Nanobody substitutions against a BrnT family toxin

The target is a bacterial BrnT family toxin: MSAFEYDEAKSQANLEKHGISFSDAQAIWADPDALEVQARSEDEPRFLVIGMIGQKHWSAVVTYRGTITRLISVRRSRKSEVYLYES

The starting nanobody, numbered sequentially along the chain, is: QVQLVETGGGLVQPGGSLKLSCAASGSTSRISIMGWYRQAPGKQRELVATMTKKGSIMSEDSVKGRFTISRDNAKNTVYLQMNSLKPEDTAVYYCNALSRGRRLDEYWGQGTQVTVSS

Here is the predicted structure of the unmutated complex.
């Protein structure tokens, strides 16, 4: 069971912009087929986690602080990310 | 764990054709995507075409209609049929394979030179 952290104000902004709060986005980690891909980053390593909630594919940008997963942003998956997930 | 071996590159005149082949060996059971990238002198490596086990294709617009990707899953081999070749297609062509677990593992061949010149 992963522990999550995030900025509440950023979670609300994410809901307004992308249609999902970081609280609801945690359901991505309930997908047993979720796929993690390393994302490009200059400083702290970032990862893209691609998973399904219901019939929709979501992509979460995260970083790790020990065993804690920090949510940075969550949006609907792009075509190329769905391609990887379904491959 | 996965070895990729390209064949089929060479020198060809404009308008000509070549067929590239790439065979994967080793731990091939989890390979999900195979395909081709190319890198011309002074340019970044770019996607040419990829294909999933199920036959889904992603390809660069500039090669659509001229290049055809195909795959023999039983042989773990991907092919690139290149027709109507132009000088702009001159590049090193790299085979690429993605193997899926919880993460994607990426493998590259050594590349094969394609030169389109009169």
């Amino acid at each position: 069971m992963s522990a999550f952290e995030y900025d509440e104000a950023k979670s609300q902004a994410n809901l307004e912009k992308h249609g999902i709060s970081f609280s609801d986005a945690q359901a991505i980690w309930a997908d047993p087929d979720a796929l993690e891909v390393q994302a490009r980053s200059e400083d702290e390593p970032r990862f893209l986690v691609i998973g399904m909630i219901g019939q929709k594919h979501w992509s979460a940008v995260v970083t790790y602080r020990g065993t804690i997963t920090r949510l940075i942003s969550v949006r609907r998956s792009r075509k190329s990310e769905v391609y990887l997930y379904e491959s | 764990q996965v070895q990729l071996v390209e064949t089929g590159g060479g020198l060809v005149q404009p308008g000509g054709s070549l067929k590239l082949s790439c065979a994967a060996s080793g731990s091939t059971s989890r390979i999900s995507i195979m395909g081709w990238y190319r890198q011309a002198p002074g340019k970044q490596r770019e996607l040419v075409a990829t294909m999933t086990k199920k036959g889904s294709i992603m390809s660069e617009d500039s090669v659509k209609g001229r290049f055809t990707i195909s795959r023999d899953n039983a042989k773990n081999t991907v092919y690139l049929q290149m027709n109507s070749l132009k000088p702009e297609d001159t590049a090193v062509y790299y085979c690429n394979a993605l193997s899926r677990g919880r993460r994607l593992d990426e493998y590259w061949g050594q590349g094969t030179q394609v030169t389109v010149s009169s």

Every structure and outcome here comes from computer prediction, and none has been measured in the laboratory.

Round 1 makes T52R/S56F in the nanobody's CDR2. T52 rests against target Y83 and S87, and S56 hydrogen-bonds to Y83 through its backbone. The pair is predicted to be harmful. The variant cannot be placed reliably on the target, perhaps because the much larger side chains crowd Y83.

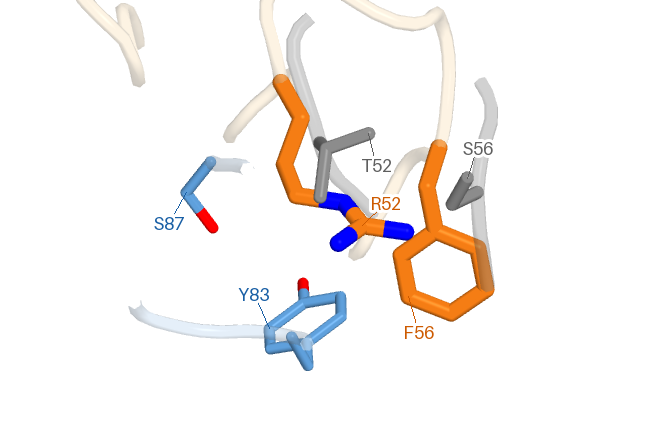
T52R/S56F beside target Y83 and S87, with old side chains in gray, new ones in orange and target residues in blue. The close-ups each come from a single predicted structure, whose polar contacts are dashed; the text follows the consensus of the predictions, so the two can differ.

Round 2 tries I33N/R102F. I33 in CDR1 lies against target Y83, L84 and S87, while R102 in CDR3 pairs backbone to backbone with target E36. Predicted affinity falls, and no dependable complex emerges. A polar asparagine may be a poor replacement for isoleucine against the target's tyrosine and leucine.

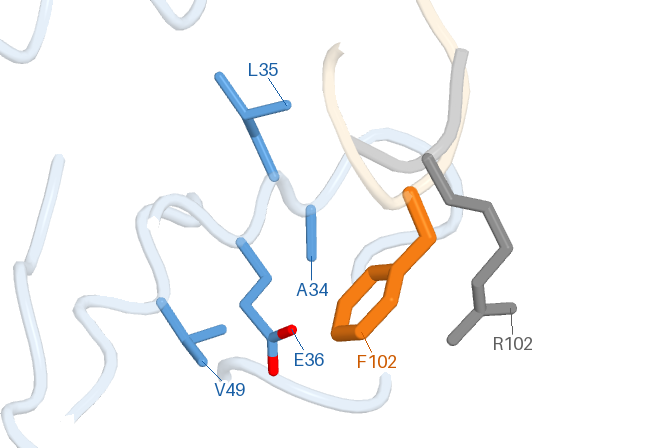
R102F with target A34, L35, E36 and V49.

Round 3 combines T50R/K54Y/R102A. In CDR2, T50 hydrogen-bonds to target Y83 and K54 grazes target E86; R102 has its backbone bond to target E36. The variant comes out behind in the prediction. Its placement is uncertain, so contacts cannot show which substitution is responsible.

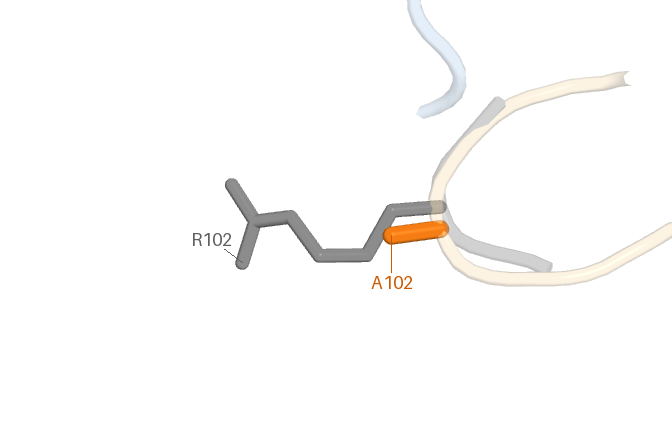
R102A, with no target residue near enough to draw.

Round 4 introduces M51Y/M58F/L104F. M51 brushes target Y83, M58 sits against target S80 and Y83, and L104 in CDR3 meets target L35, V37 and L84. The set is predicted to diminish binding and gives no clear arrangement. Rigid aromatic rings may fit these surfaces less easily than methionine and leucine do.

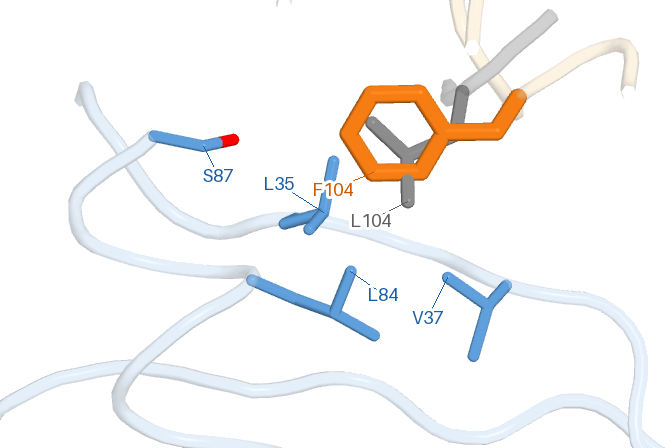
L104F among target L35, V37, L84 and S87.

Round 5, R103L/L104A, changes the arginine that forms a salt bridge with target E36 and the leucine on the target's nonpolar patch. The change is predicted to be harmful. No trustworthy structure results, but leucine cannot pair with a carboxylate, and alanine probably leaves much of the patch uncovered.

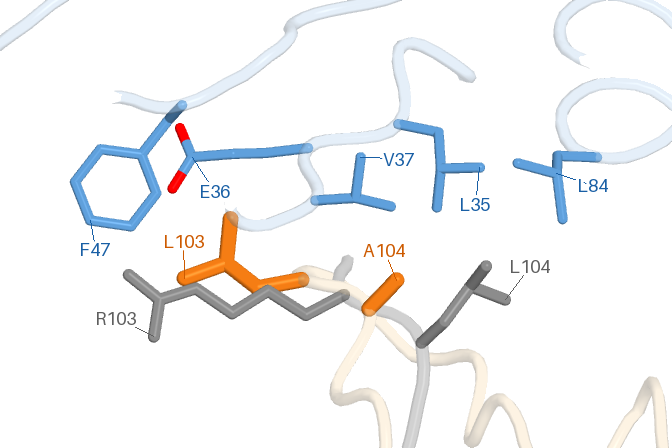
R103L/L104A near target L35, E36, V37, F47 and L84.

Round 6 makes L98Y/R100N/R103K in CDR3. L98 only skims target L84, and R103 pairs with target E36. R100 leans on target L35 and Y85 and hydrogen-bonds to the target backbone at D33, L84 and Y85. Predicted affinity falls sharply, leaving the new contacts unresolved. Asparagine may be too short to reach those backbone groups, though the other substitutions could contribute.

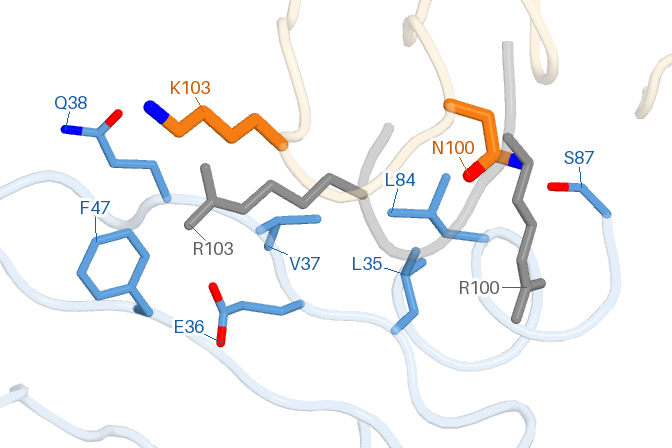
R100N/R103K with target residues including L35, E36, F47 and L84.

Round 7 tests R103Q/L104I, again at the salt bridge to target E36 and the contact with target L35, V37 and L84. This pair also comes out behind in the prediction, without a settled position on the target. Glutamine lacks the charge, and isoleucine branches closer to the backbone than leucine; either difference could matter.

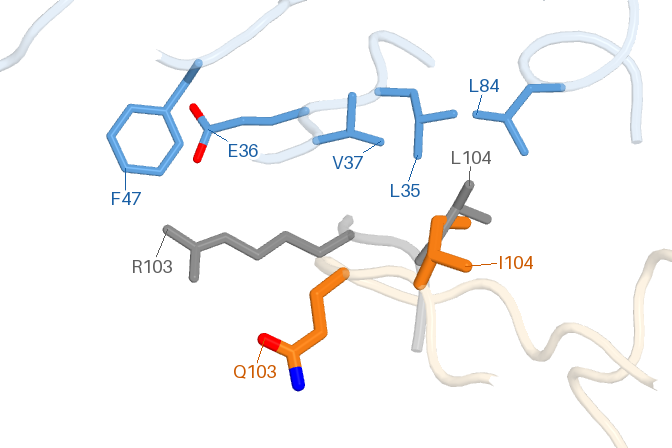
R103Q/L104I facing target L35, E36, V37, F47 and L84.

Round 8 brings I33L/R100L. I33 covers target Y83, L84 and S87, and R100 links the target backbone at D33 with that at L84 and Y85. The substitutions are predicted to diminish binding greatly. The complex is too uncertain to read, but a leucine side chain donates no hydrogen bonds, a likely cost at binder position 100.

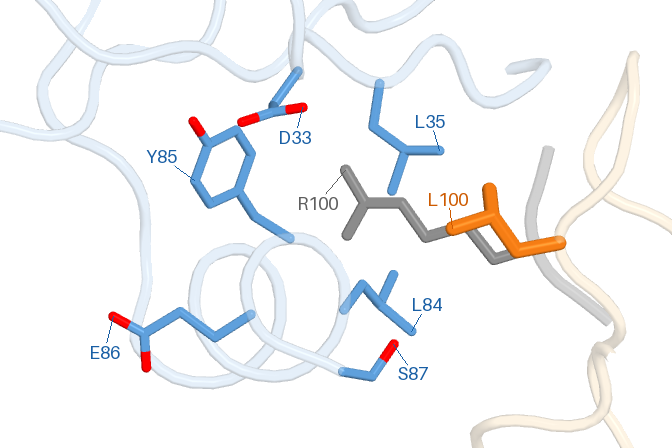
R100L laid onto the earlier design's pose, with target D33, L35 and L84 through S87.

Round 9 applies S32L/S56I/R103D. S32 in CDR1 touches and hydrogen-bonds to target S87, the S56 backbone bonds to target Y83, and R103 pairs with target E36. The combination is predicted to be very harmful and yields no reliable placement. Aspartate would plausibly repel E36. The starting design remains the running best.

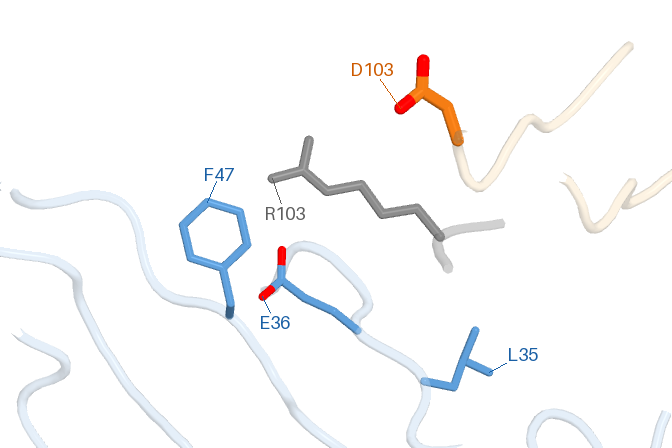
R103D superimposed on the earlier design's pose, beside target L35, E36 and F47.

Round 10 makes L98A/R100K, replacing the leucine that skims target L84 and the arginine that bonds to the target backbone at D33, L84 and Y85. Predicted affinity rises sharply, and both substitutions enter the running best. A98 has no lasting target contact. K100 still lies on target L35, and now bonds to the backbone of L84, Y85 and S87. Lysine's compact charged tip may suit the carbonyl oxygens exposed at the end of the target's last helix, although removing bulk at binder position 98 could also help.

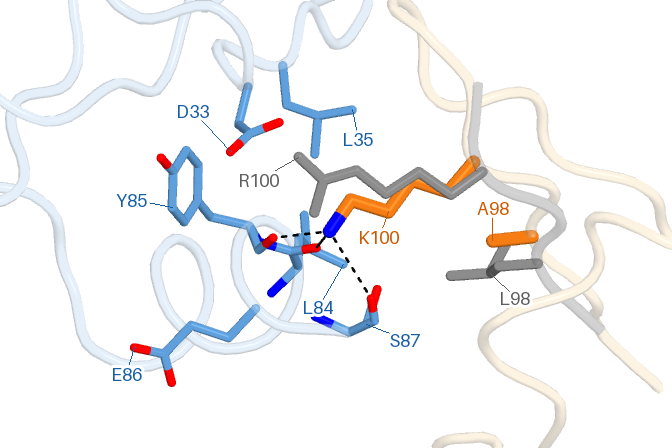
L98A/R100K with target D33, L35 and L84 through S87.

Round 11 tries S56T/K100R, altering the serine bonded to target Y83 and the lysine at the helix end. The variant comes out behind the running best in the prediction. T56 keeps the backbone bond and adds packing against Y83, while R100 bonds to target D33 and Y85 but not L84 or S87. Binder I33 also loses target L84, and binder K54 loses a hydrogen bond to the target E86 backbone. This suggests that lysine fits better than arginine, though S56T clouds the comparison.

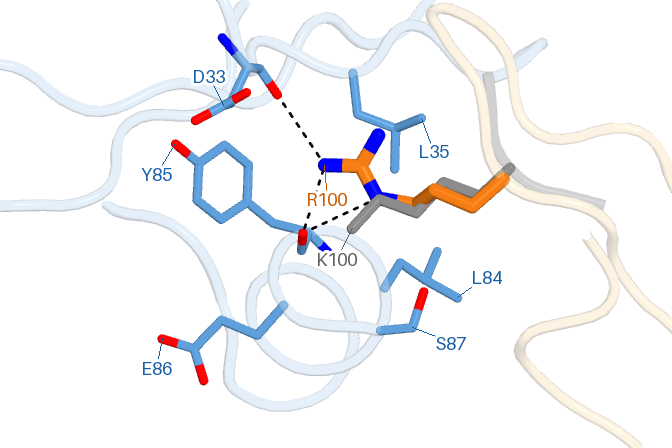
K100R next to target D33, L35 and L84 through S87.

Round 12 puts S32T/I33R into CDR1, where S32 hydrogen-bonds to target S87 and I33 contacts target Y83, L84 and S87. Predicted affinity drops steeply, and the nanobody's position becomes unclear. A long, charged arginine probably suits this largely nonpolar spot poorly.

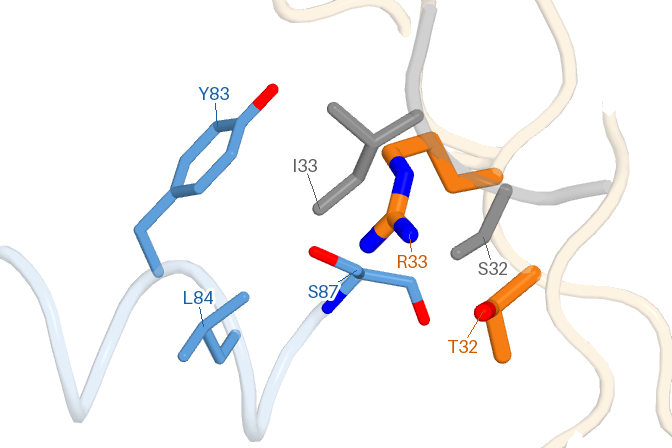
S32T/I33R alongside target Y83, L84 and S87.

Round 13 combines I31L/S56R/S99V. Neither I31 nor S99 touches the target consistently, and S56 has its backbone bond to target Y83. The set is predicted to be harmful. R56 gains a salt bridge to target E86 but gives up the Y83 bond, and binder I33 and K100 both lose their contacts with target L84. Those losses may outweigh the new charge pair.

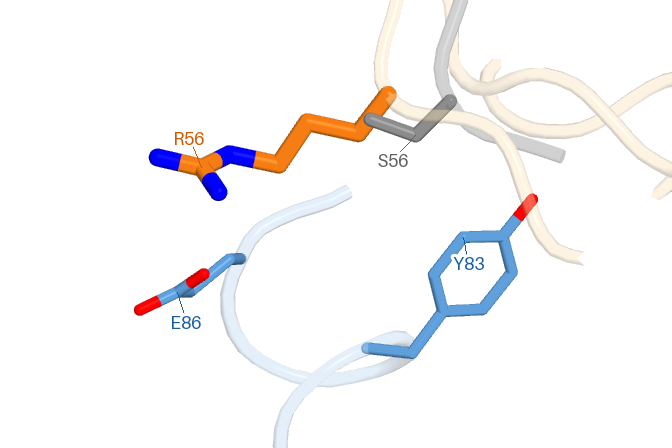
S56R with target Y83 and E86.

Round 14 makes S56R/R102K/D105E. S56 and R102 bond through their backbones to target Y83 and E36 respectively, and D105 has no regular target contact. The combination is predicted to boost binding and becomes the running best. This time R56 forms the salt bridge to target E86 while keeping the Y83 bond and also resting against that tyrosine. K102 preserves the backbone pairing, and E105 still makes no stable contact. The salt bridge may pay off when the surrounding contacts survive, but S56R is never tested alone.

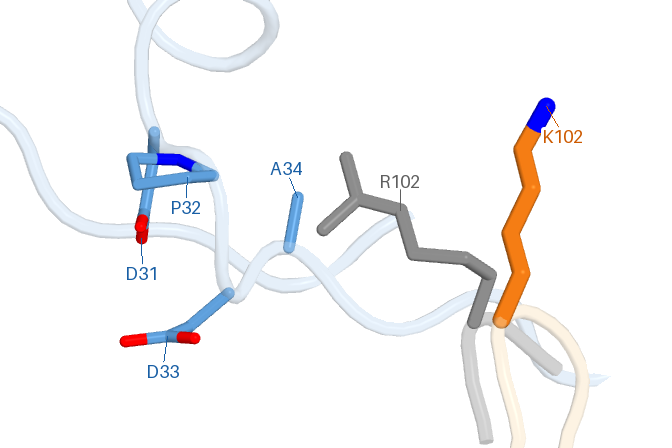
R102K near target D31, P32, D33 and A34.

Round 15 tests G101I/K102Y in CDR3. G101 lightly contacts target L35, and K102 pairs with the target E36 backbone. The variant comes out far behind in the prediction, with no credible complex. Glycine allows backbone turns that isoleucine resists, so the loop may lose its shape; the tyrosine could also interfere.

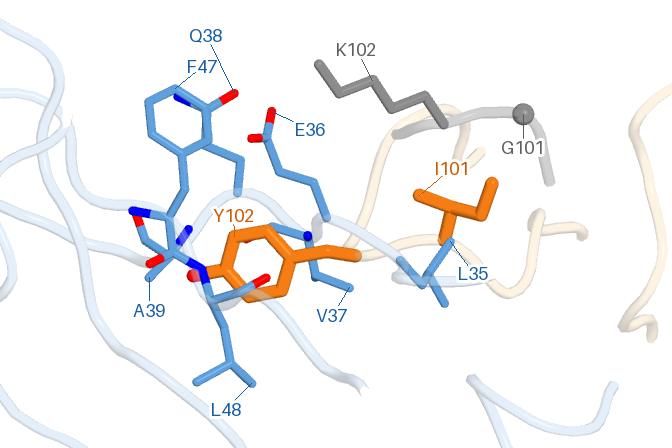
G101I/K102Y laid onto the earlier design's pose, with target L35 through A39, F47 and L48.

Round 16 introduces T50A/T52D/S99V. T50 bonds to target Y83 through both backbone and side chain, T52 lies against target Y83 and S87, and S99 has no consistent target partner. The set is predicted to be helpful and is carried forward. A50 retains the backbone bond, while D52 adds a backbone bond to Y83 and a hydrogen bond to S87. V99 gains no lasting contact. Binder S32 lets go of target S87, and binder K54 loses its bond to target E86. The short, polar aspartate may more than repay these losses, though its effect is not isolated.

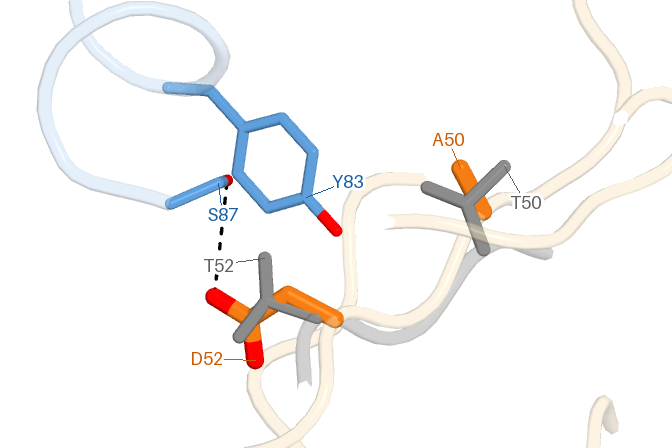
T50A/T52D beside target Y83 and S87.

The best design overall carries T50A/T52D/S56R/L98A/S99V/R100K/R102K/D105E and comes out far ahead of the start in the prediction, with a confidently modelled interface: QVQLVETGGGLVQPGGSLKLSCAASGSTSRISIMGWYRQAPGKQRELVAAMDKKGRIMSEDSVKGRFTISRDNAKNTVYLQMNSLKPEDTAVYYCNAAVKGKRLEEYWGQGTQVTVSS

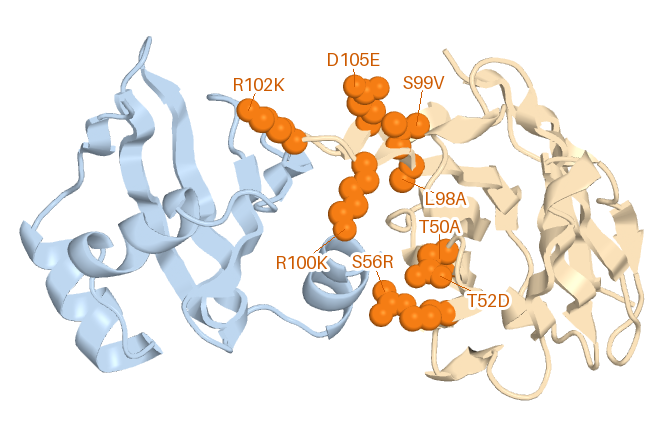
The whole final complex, with the target in pale blue, the nanobody in pale orange and side chains that differ from the start as orange spheres.

The predictions favor a binder that holds both the target's C-terminal helix and its strand from L35 to V37. At the helix end they favor lysine at binder position 100, bonding to the target backbone, and arginine at 56, pairing with target E86 while keeping the backbone bond to Y83. Around target Y83 and S87 they favor small side chains at binder positions 50 and 52, here alanine and aspartate, with nonpolar packing from binder I33 and M58. Along the strand, binder K102 and L104 pair with the target E36 backbone, binder R103 supplies the positive charge for its side chain, and L104 covers target V37 and L84. Framework Q44 adds a hydrogen bond to target R40.

Because substitutions always come in groups, these single-position preferences are inferences. With that limit, the predictions argue against replacing binder I33, G101, R103 or L104, against an uncharged residue at 100, against arginine at 50 or 52, and against aromatic rings at 56, 58 or 102.